# Fitting a nanobody to ribosomal protein bS18

Small ribosomal subunit protein bS18, here from Alphaproteobacteria, poses a mixed chemical problem. Positively charged side chains sit among nonpolar ones, on helices and on loops with exposed backbone. A binder has to accommodate all of these at once.

The target sequence: MPKSLVFRKKSDPIEGKLIDYKNLELLKAYLTPRGKILPSRITGVTPKNQRRLATAIKRARYLGLLPYVRNNK

The starting nanobody: QVQLQESGGGLVQPGGSLRLSCAASGFFRDFPLFRWYRQAPGEEREFVAFILWETVRKNYADSVKGRFTISRDNGKNTLYLQMNSLKPEDTAVYFCVAVSWSGYNSWGQGTQVTVSS

A model of the two together, with the target as the first chain:
């Protein structure tokens, strides 16, 4: 049975990519339907890249390029 | 729990195409994300692509972007990987993986893809 530790670098789907607020296609792939940032335990993104991803998404939201989280009520 | 079975692997010449299928059964609704990984002999497993089941958002490794297409058929509970312009370096066992909201990974058994002249 494969272990998650074996897949750290080559398993990180965002490693080596330009994590930038303008790269909206990339950023959208890491949001839930309601616009929340997907947890790294689901996506496999490393902690370092997860922080970069979150920063880029928050910046895109501030600039009106991505939606904020939708309230379920 | 979800059960996954891959099919569609085989031997193909460089430049050729294959379509991999991954049939999902069981309680797959708790699995928001589906992935393809691959592993060549003596290598670490490598991310290939993922798809978010509900939104159909997709992400690809740079090495396959433009040549491979991940997709799914909601009516058949099946994940696909269309592989075009195949190269010898694409030779590997390809695995389908479902990831639950809790982060639990459910793996298929893998299907061999061999690209050689």
């Amino acid at each position: 049975m494969p272990k998650s530790l074996v897949f750290r670098k080559k398993s990180d789907p965002i490693e080596g990519k330009l994590i930038d607020y303008k790269n909206l296609e990339l950023l959208k792939a890491y949001l839930t339907p309601r616009g929340k940032i997907l947890p790294s335990r689901i996506t496999g993104v490393t902690p370092k890249n997860q922080r970069r991803l979150a920063t880029a998404i928050k910046r895109a939201r501030y600039l009106g390029l991505l939606p904020y989280v939708r309230n379920n009520k | 729990q979800v059960q996954l079975q891959e099919s569609g692997g085989g031997l193909v010449q460089p430049g050729g195409s294959l379509r991999l299928s991954c049939a999902a059964s069981g309680f797959f609704r708790d699995f928001p994300l589906f992935r393809w990984y691959r592993q060549a002999p003596g290598e670490e497993r490598e991310f290939v692509a993922f798809i978010l089941w509900e939104t159909v958002r997709k992400n690809y490794a740079d090495s396959v972007k433009g040549r491979f297409t991940i997709s799914r058929d909601n009516g058949k509970n099946t994940l696909y990987l269309q592989m075009n312009s195949l190269k010898p370096e694409d030779t590997a066992v390809y695995f389908c993986v479902a990831v639950s909201w809790s982060g639990y990974n459910s793996w298929g058994q893998g299907t061999q893809v061999t690209v050689s002249s």

All structures and binding effects here come from computation, not experiment. Numbering runs sequentially along each chain, with no antibody scheme. Each design mutates the incumbent, the best nanobody so far, and is compared with it. Residues belong to the nanobody unless marked as the target's.

## 1. What follows from F to L at position 28 and N to R at position 105?

Result: The modelled interface improves, making this the incumbent. In CDR3, R105 hydrogen-bonds to the backbone of target R41, where N105 had no steady contact. Arginine's reach plausibly helps, though the CDR1 mutation, which makes no steady contact, could contribute. Meanwhile, R35 trades a backbone hydrogen bond with target I42 for one with target S11.

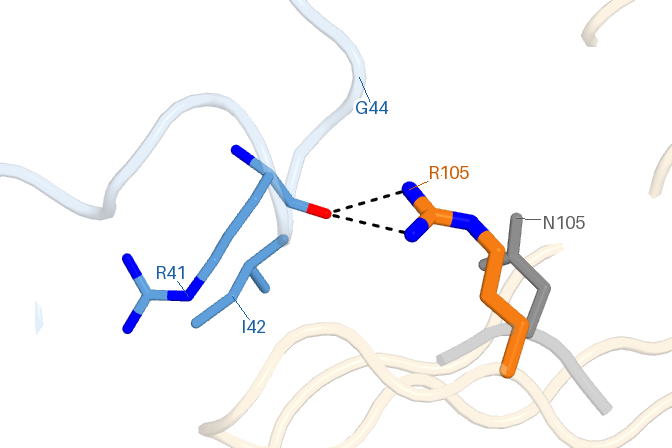
N to R at position 105 near target R41, I42 and G44, with the old side chain gray, the new one orange and target residues blue. The close-ups each come from a single predicted structure, whose polar contacts are dashed; a bond that most other predictions lack is treated as absent in the text.

## 2. How about R to Y at position 35 with E to D at position 54?

Result: The design ranks far lower, with no reliable binding geometry. In the incumbent, CDR1's R35 hydrogen-bonds to the backbone of target S11 and T43, and CDR2's E54 rests on target P33. A rigid ring may fit poorly at 35, but either mutation could be responsible.

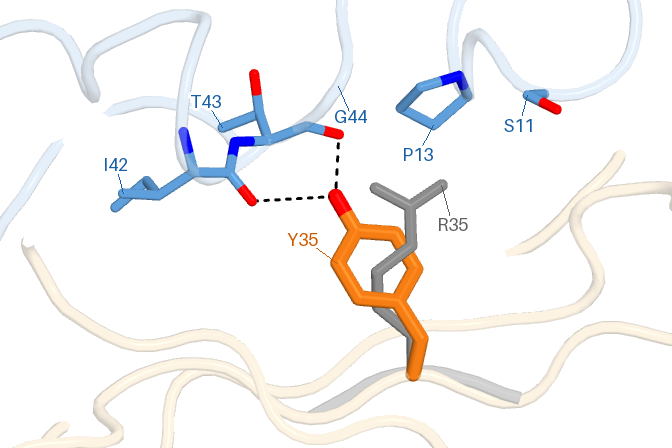
R to Y at position 35, near target S11, I42 and T43.

## 3. What does R to S at position 35 do alone?

Result: It is expected to enhance affinity and joins the incumbent. Serine gives up arginine's hydrogen bonds, but Y37 now bonds to the backbone of target S11, R105 bonds to that of target I42, and P32 packs against the same isoleucine. A small residue apparently lets its neighbors settle closer.

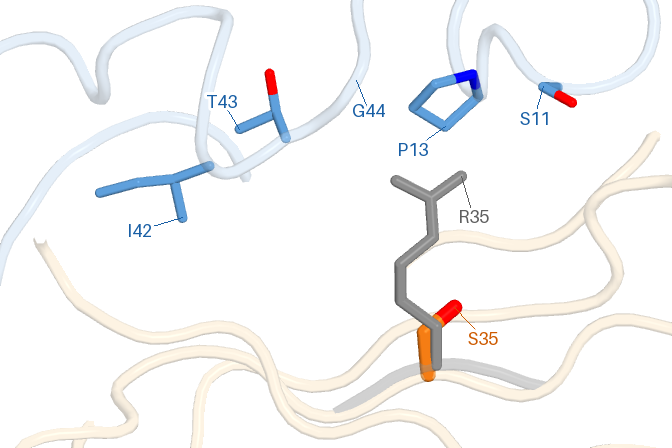
R to S at position 35, near target S11, I42 and T43.

## 4. What about F to L at position 50 and R to D at position 57?

Result: This CDR2 pair is computed to be strongly unfavorable, leaving the placement uncertain. F50 normally lies against target P13 and Y30, and R57 against target K28 and A29. Aspartate would remove the like-charge pairing with that lysine, but both replacements offer less packing surface, which may matter more.

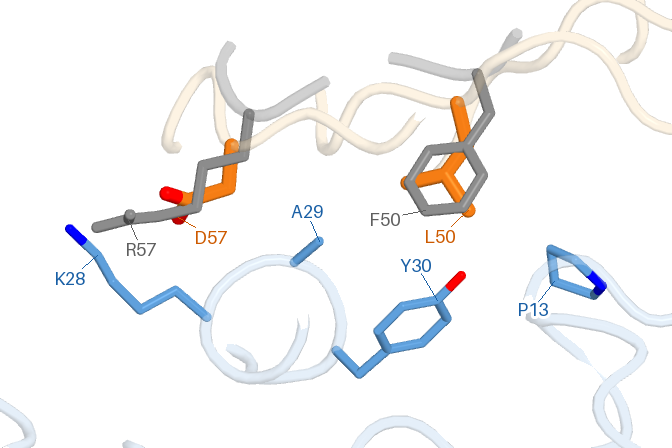
F to L at position 50 and R to D at position 57, near target P13, K28, A29 and Y30.

## 5. How do E to A at position 54 and R to Y at position 57 fare?

Result: The design ranks much lower and has no dependable pose. Alanine shortens the side chain touching target P33, while tyrosine puts a stiff ring where arginine lay along target K28 and A29. Their effects cannot be separated.

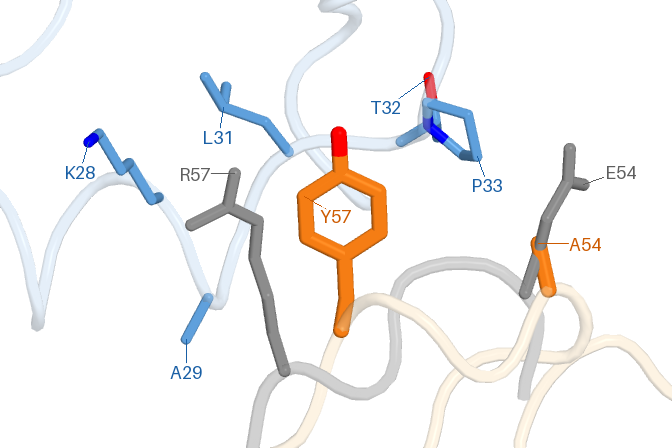
E to A at position 54 and R to Y at position 57, near target K28, A29 and P33.

## 6. What happens with L to A at position 33 and T to A at position 55?

Result: The modelled interface deteriorates sharply, and no convincing complex emerges. CDR1's L33 covers target I42 and T43 in the incumbent, while CDR2's T55 touches target P33. Trimming both probably removes useful nonpolar contact.

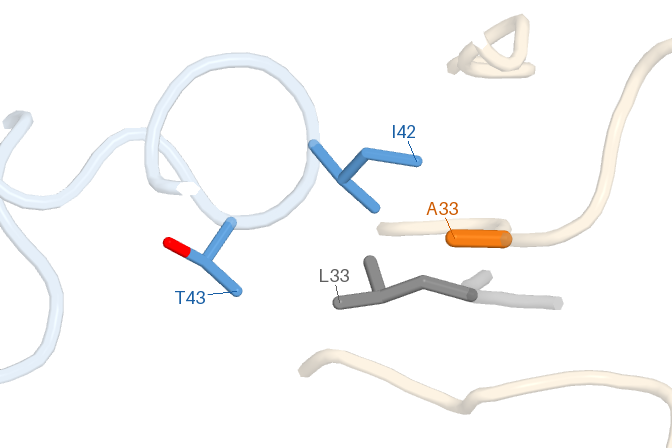
L to A at position 33, beside target I42 and T43.

## 7. And E to G at position 54 with S to T at position 102?

Result: The pair is expected to reduce affinity greatly. Glycine loses the contact with target P33, and R57 is no longer close to the charge of target K28. In CDR3, threonine only grazes target R41, as serine did. These changes do not readily explain so large a drop.

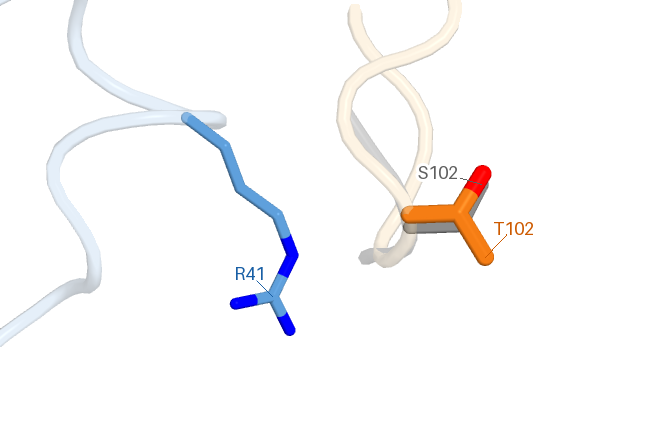
S to T at position 102, beside target R41.

## 8. What comes of F to Y at position 31, L to N at position 52 and R to G at position 57?

Result: The design ranks lower. CDR2's N52 exchanges leucine's packing on target L38 for backbone hydrogen bonds to target A29 and L31. G57 merely brushes the target, and CDR1's position 31 still has no steady contact.

L33 and T55 gain contacts, but in the framework Y37 loses target S11 and E43 loses its salt bridge to target K10. Those losses may outweigh the gains.

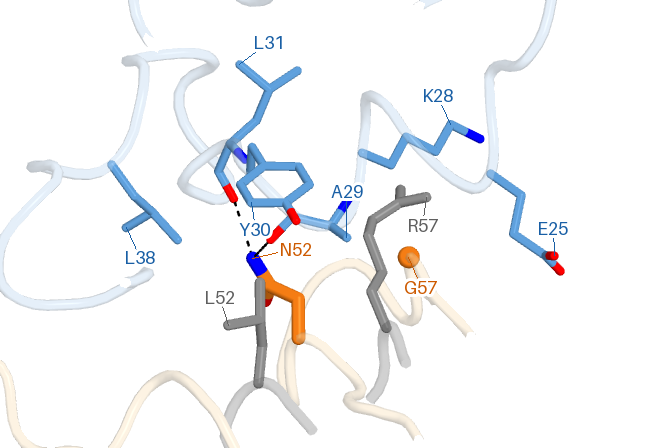
L to N at position 52 and R to G at position 57, near target K28, A29, L31 and L38.

## 9. What is the effect of L to Q at position 33 and F to N at position 50?

Result: It is computed to be highly unfavorable, with no trustworthy pose. Polar amides replace the hydrophobic groups that cover target I42 and T43, and target P13 and Y30. Burying amides without hydrogen-bond partners would be costly.

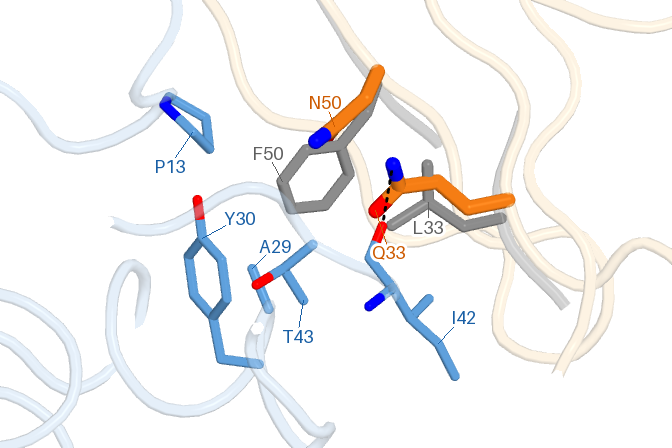
L to Q at position 33 and F to N at position 50, near target P13, Y30, I42 and T43.

## 10. How does F to Y at position 50 go with G to D at position 103?

Result: The design ranks far lower and cannot be placed reliably. Tyrosine's hydroxyl may crowd target P13 and Y30. Alternatively, replacing CDR3's glycine, which just skims target R41, may strain the loop.

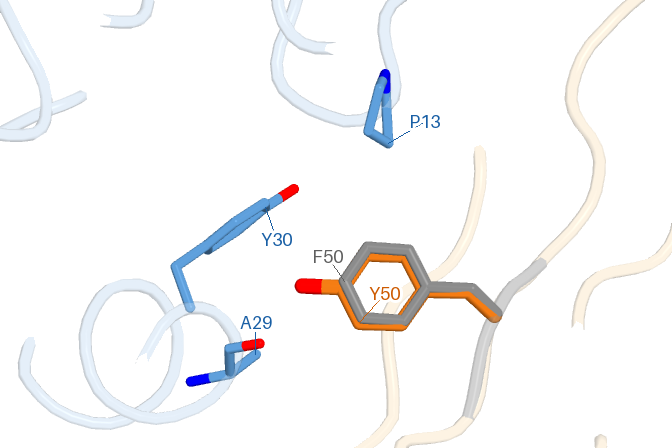
F to Y at position 50, laid onto the earlier design's pose, near target P13, A29 and Y30.

## 11. What about R to G at position 57 and S to E at position 102?

Result: The modelled interface deteriorates markedly. Glycine gives up the packing on target K28 and A29, while glutamate barely reaches target R41 and forms no salt bridge. Lost packing may be the cost, although neither mutation is isolated.

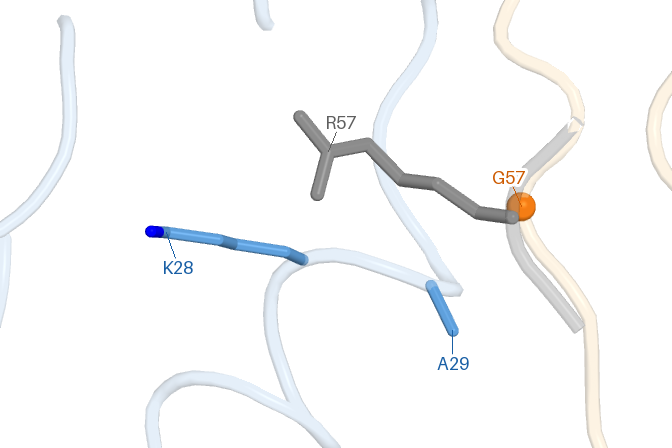
R to G at position 57, beside target K28 and A29.

## 12. What follows from L to I at position 52 and N to D at position 59?

Result: These CDR2 mutations are expected to reduce affinity substantially. I52 still packs against target L38. D59 keeps asparagine's hydrogen bond and packing with target Y30 and adds a salt bridge to target K17, but framework D62 loses its own bridge to that lysine. The exchange alone hardly explains the drop.

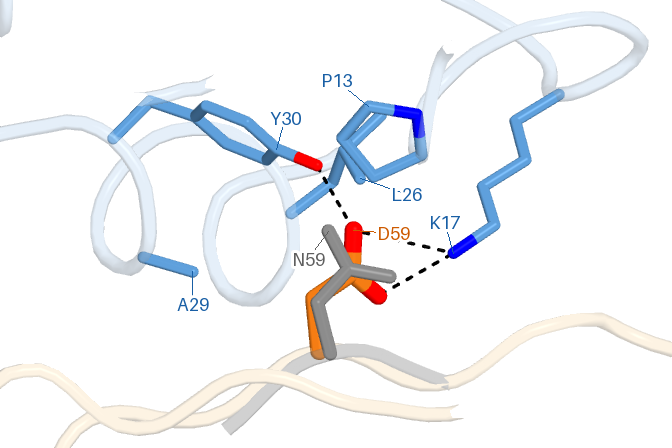
N to D at position 59, near target K17 and Y30.

## 13. What do L to F at position 33, N to F at position 59 and R to L at position 105 do?

Result: The design ranks much lower, without a credible pose. F33 adds bulk where leucine met target I42 and T43. The other new side chains cannot supply the hydrogen bonds to target Y30 and the target's R41 and I42 backbone. Any of these could matter.

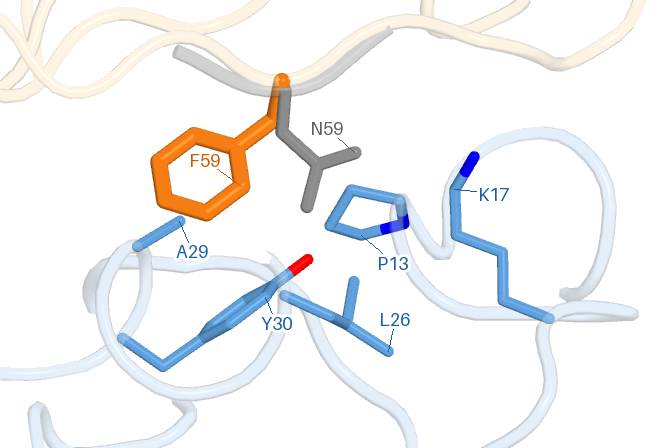
N to F at position 59, laid onto the earlier design's pose, near target P13, K17 and Y30.

## 14. How does E to G at position 54 fare alone?

Result: It is computed to be unfavorable, probably because the packing on target P33 disappears. The penalty is smaller than in design 7, suggesting that T102 added to the cost there.

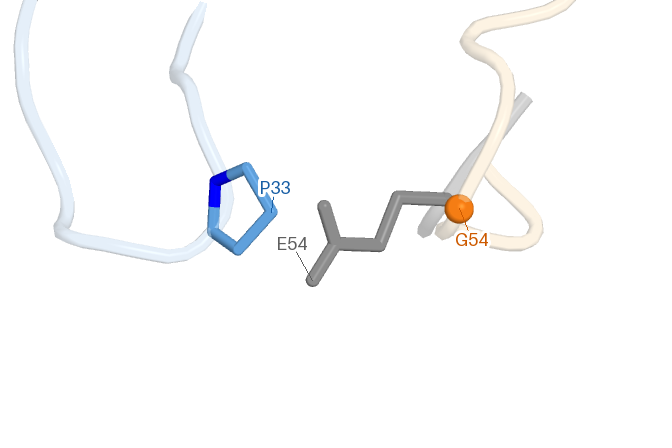
E to G at position 54, beside target P33.

## 15. And K to Y at position 58 with S to W at position 102?

Result: The modelled interface deteriorates. Before and after, CDR2's position 58 only brushes target A29, and position 102 only brushes target R41. The rings gain no packing, and the contacts leave the decline unexplained.

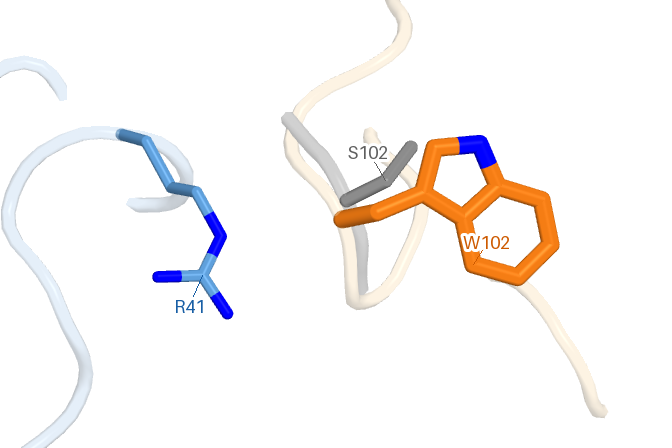
S to W at position 102, beside target R41.

## 16. What comes of F to I at position 50, S to T at position 100 and G to N at position 103?

Result: The combination is computed to be very unfavorable, and its pose is unresolved. Branched isoleucine may not match a flat ring against target P13 and Y30. The CDR3 mutations, at the fringe of target I42 and R41, could also distort their loop.

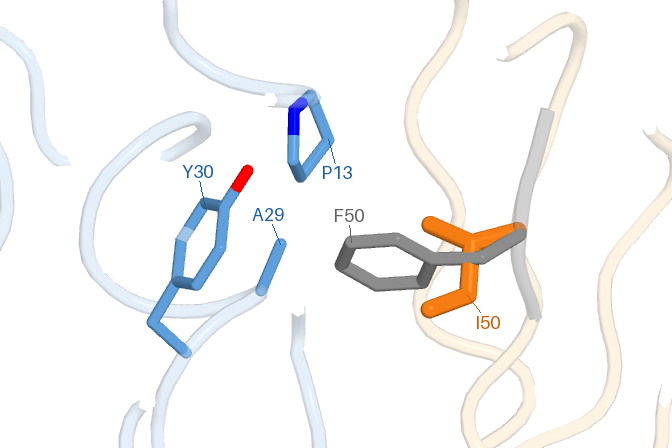
F to I at position 50, laid onto the earlier design's pose, near target P13, A29 and Y30.

## 17. What happens with L to N at position 52, E to G at position 54 and S to D at position 100?

Result: The design ranks higher and becomes the incumbent. N52 again hydrogen-bonds to the backbone of target A29 and L31, while W101 packs against target L38, leucine's former partner. G54 and D100 scarcely touch the target, and N59 loses its packing on target Y30.

Because G54 alone ranked lower, the gain presumably needs N52, D100 or both. Unlike design 8, this one keeps R57 and the framework contacts.

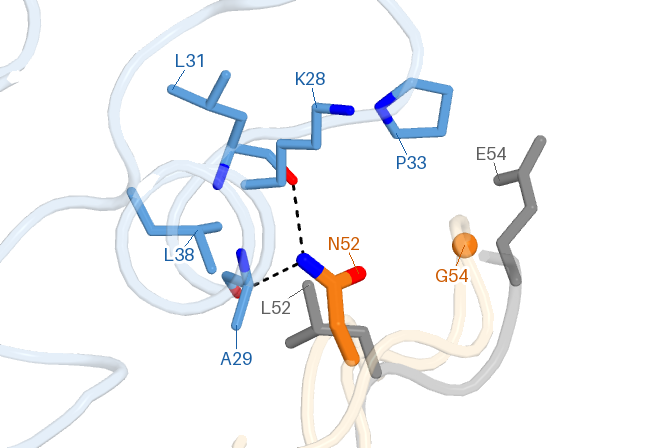
L to N at position 52 and E to G at position 54, near target A29, L31, P33 and L38.

## 18. What about W to T at position 53 and V to G at position 56?

Result: The modelled interface improves, and both mutations are kept. Neither CDR2 position has a steady target contact before or after, so any effect is presumably indirect, perhaps through loop shape.

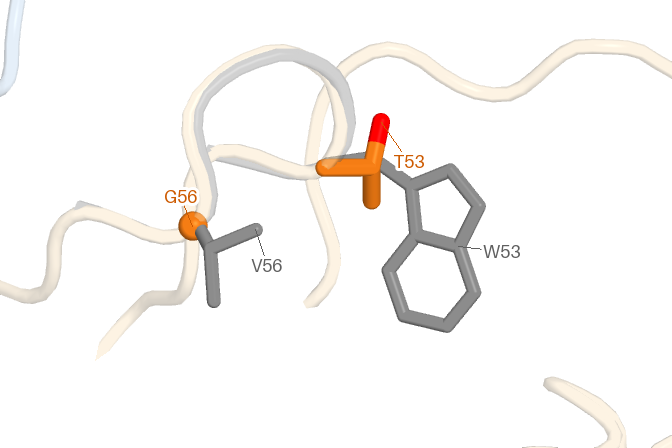
W to T at position 53 and V to G at position 56, with no target residue close enough to draw.

## What this target asks of a binder

The best design combines the mutations of designs 1, 3, 17 and 18. It ranks far above the start, with a confidently predicted interface.

Its sequence: QVQLQESGGGLVQPGGSLRLSCAASGFLRDFPLFSWYRQAPGEEREFVAFINTGTGRKNYADSVKGRFTISRDNGKNTLYLQMNSLKPEDTAVYFCVAVDWSGYRSWGQGTQVTVSS

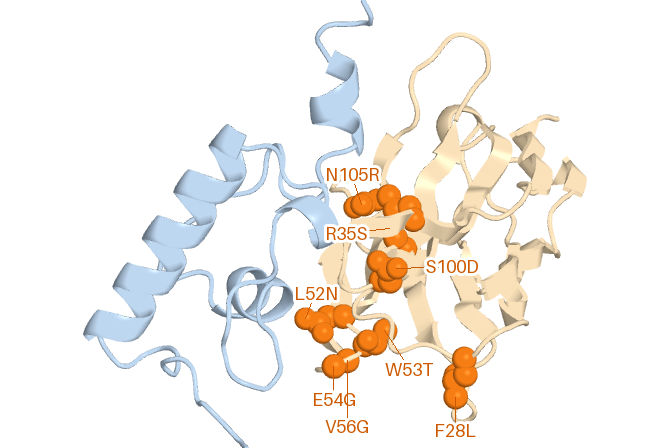
The final complex, with the target pale blue, the binder pale orange and side chains that differ from the start as orange spheres.

The predictions favor nonpolar cover for target I42 from P32, L33, V99 and W101, and a phenylalanine at 50 against target P13, A29 and Y30. They also favor hydrogen bonds to target backbone, through an amide at 52 and a long arginine at 105, with N59 bonding to target Y30. Position 35 does best small.

The framework carries part of the interface too: Y37 and F47 meet target S11, and acidic E43 and D62 pair with target K10 and K17. R57 appears worth keeping for its packing, despite the like charge of target K28.

The models argue against replacing L33, F50, R57, N59 or G103, or enlarging S102. Every such design ranked lower, though each carried several mutations, so these cautions are inferences.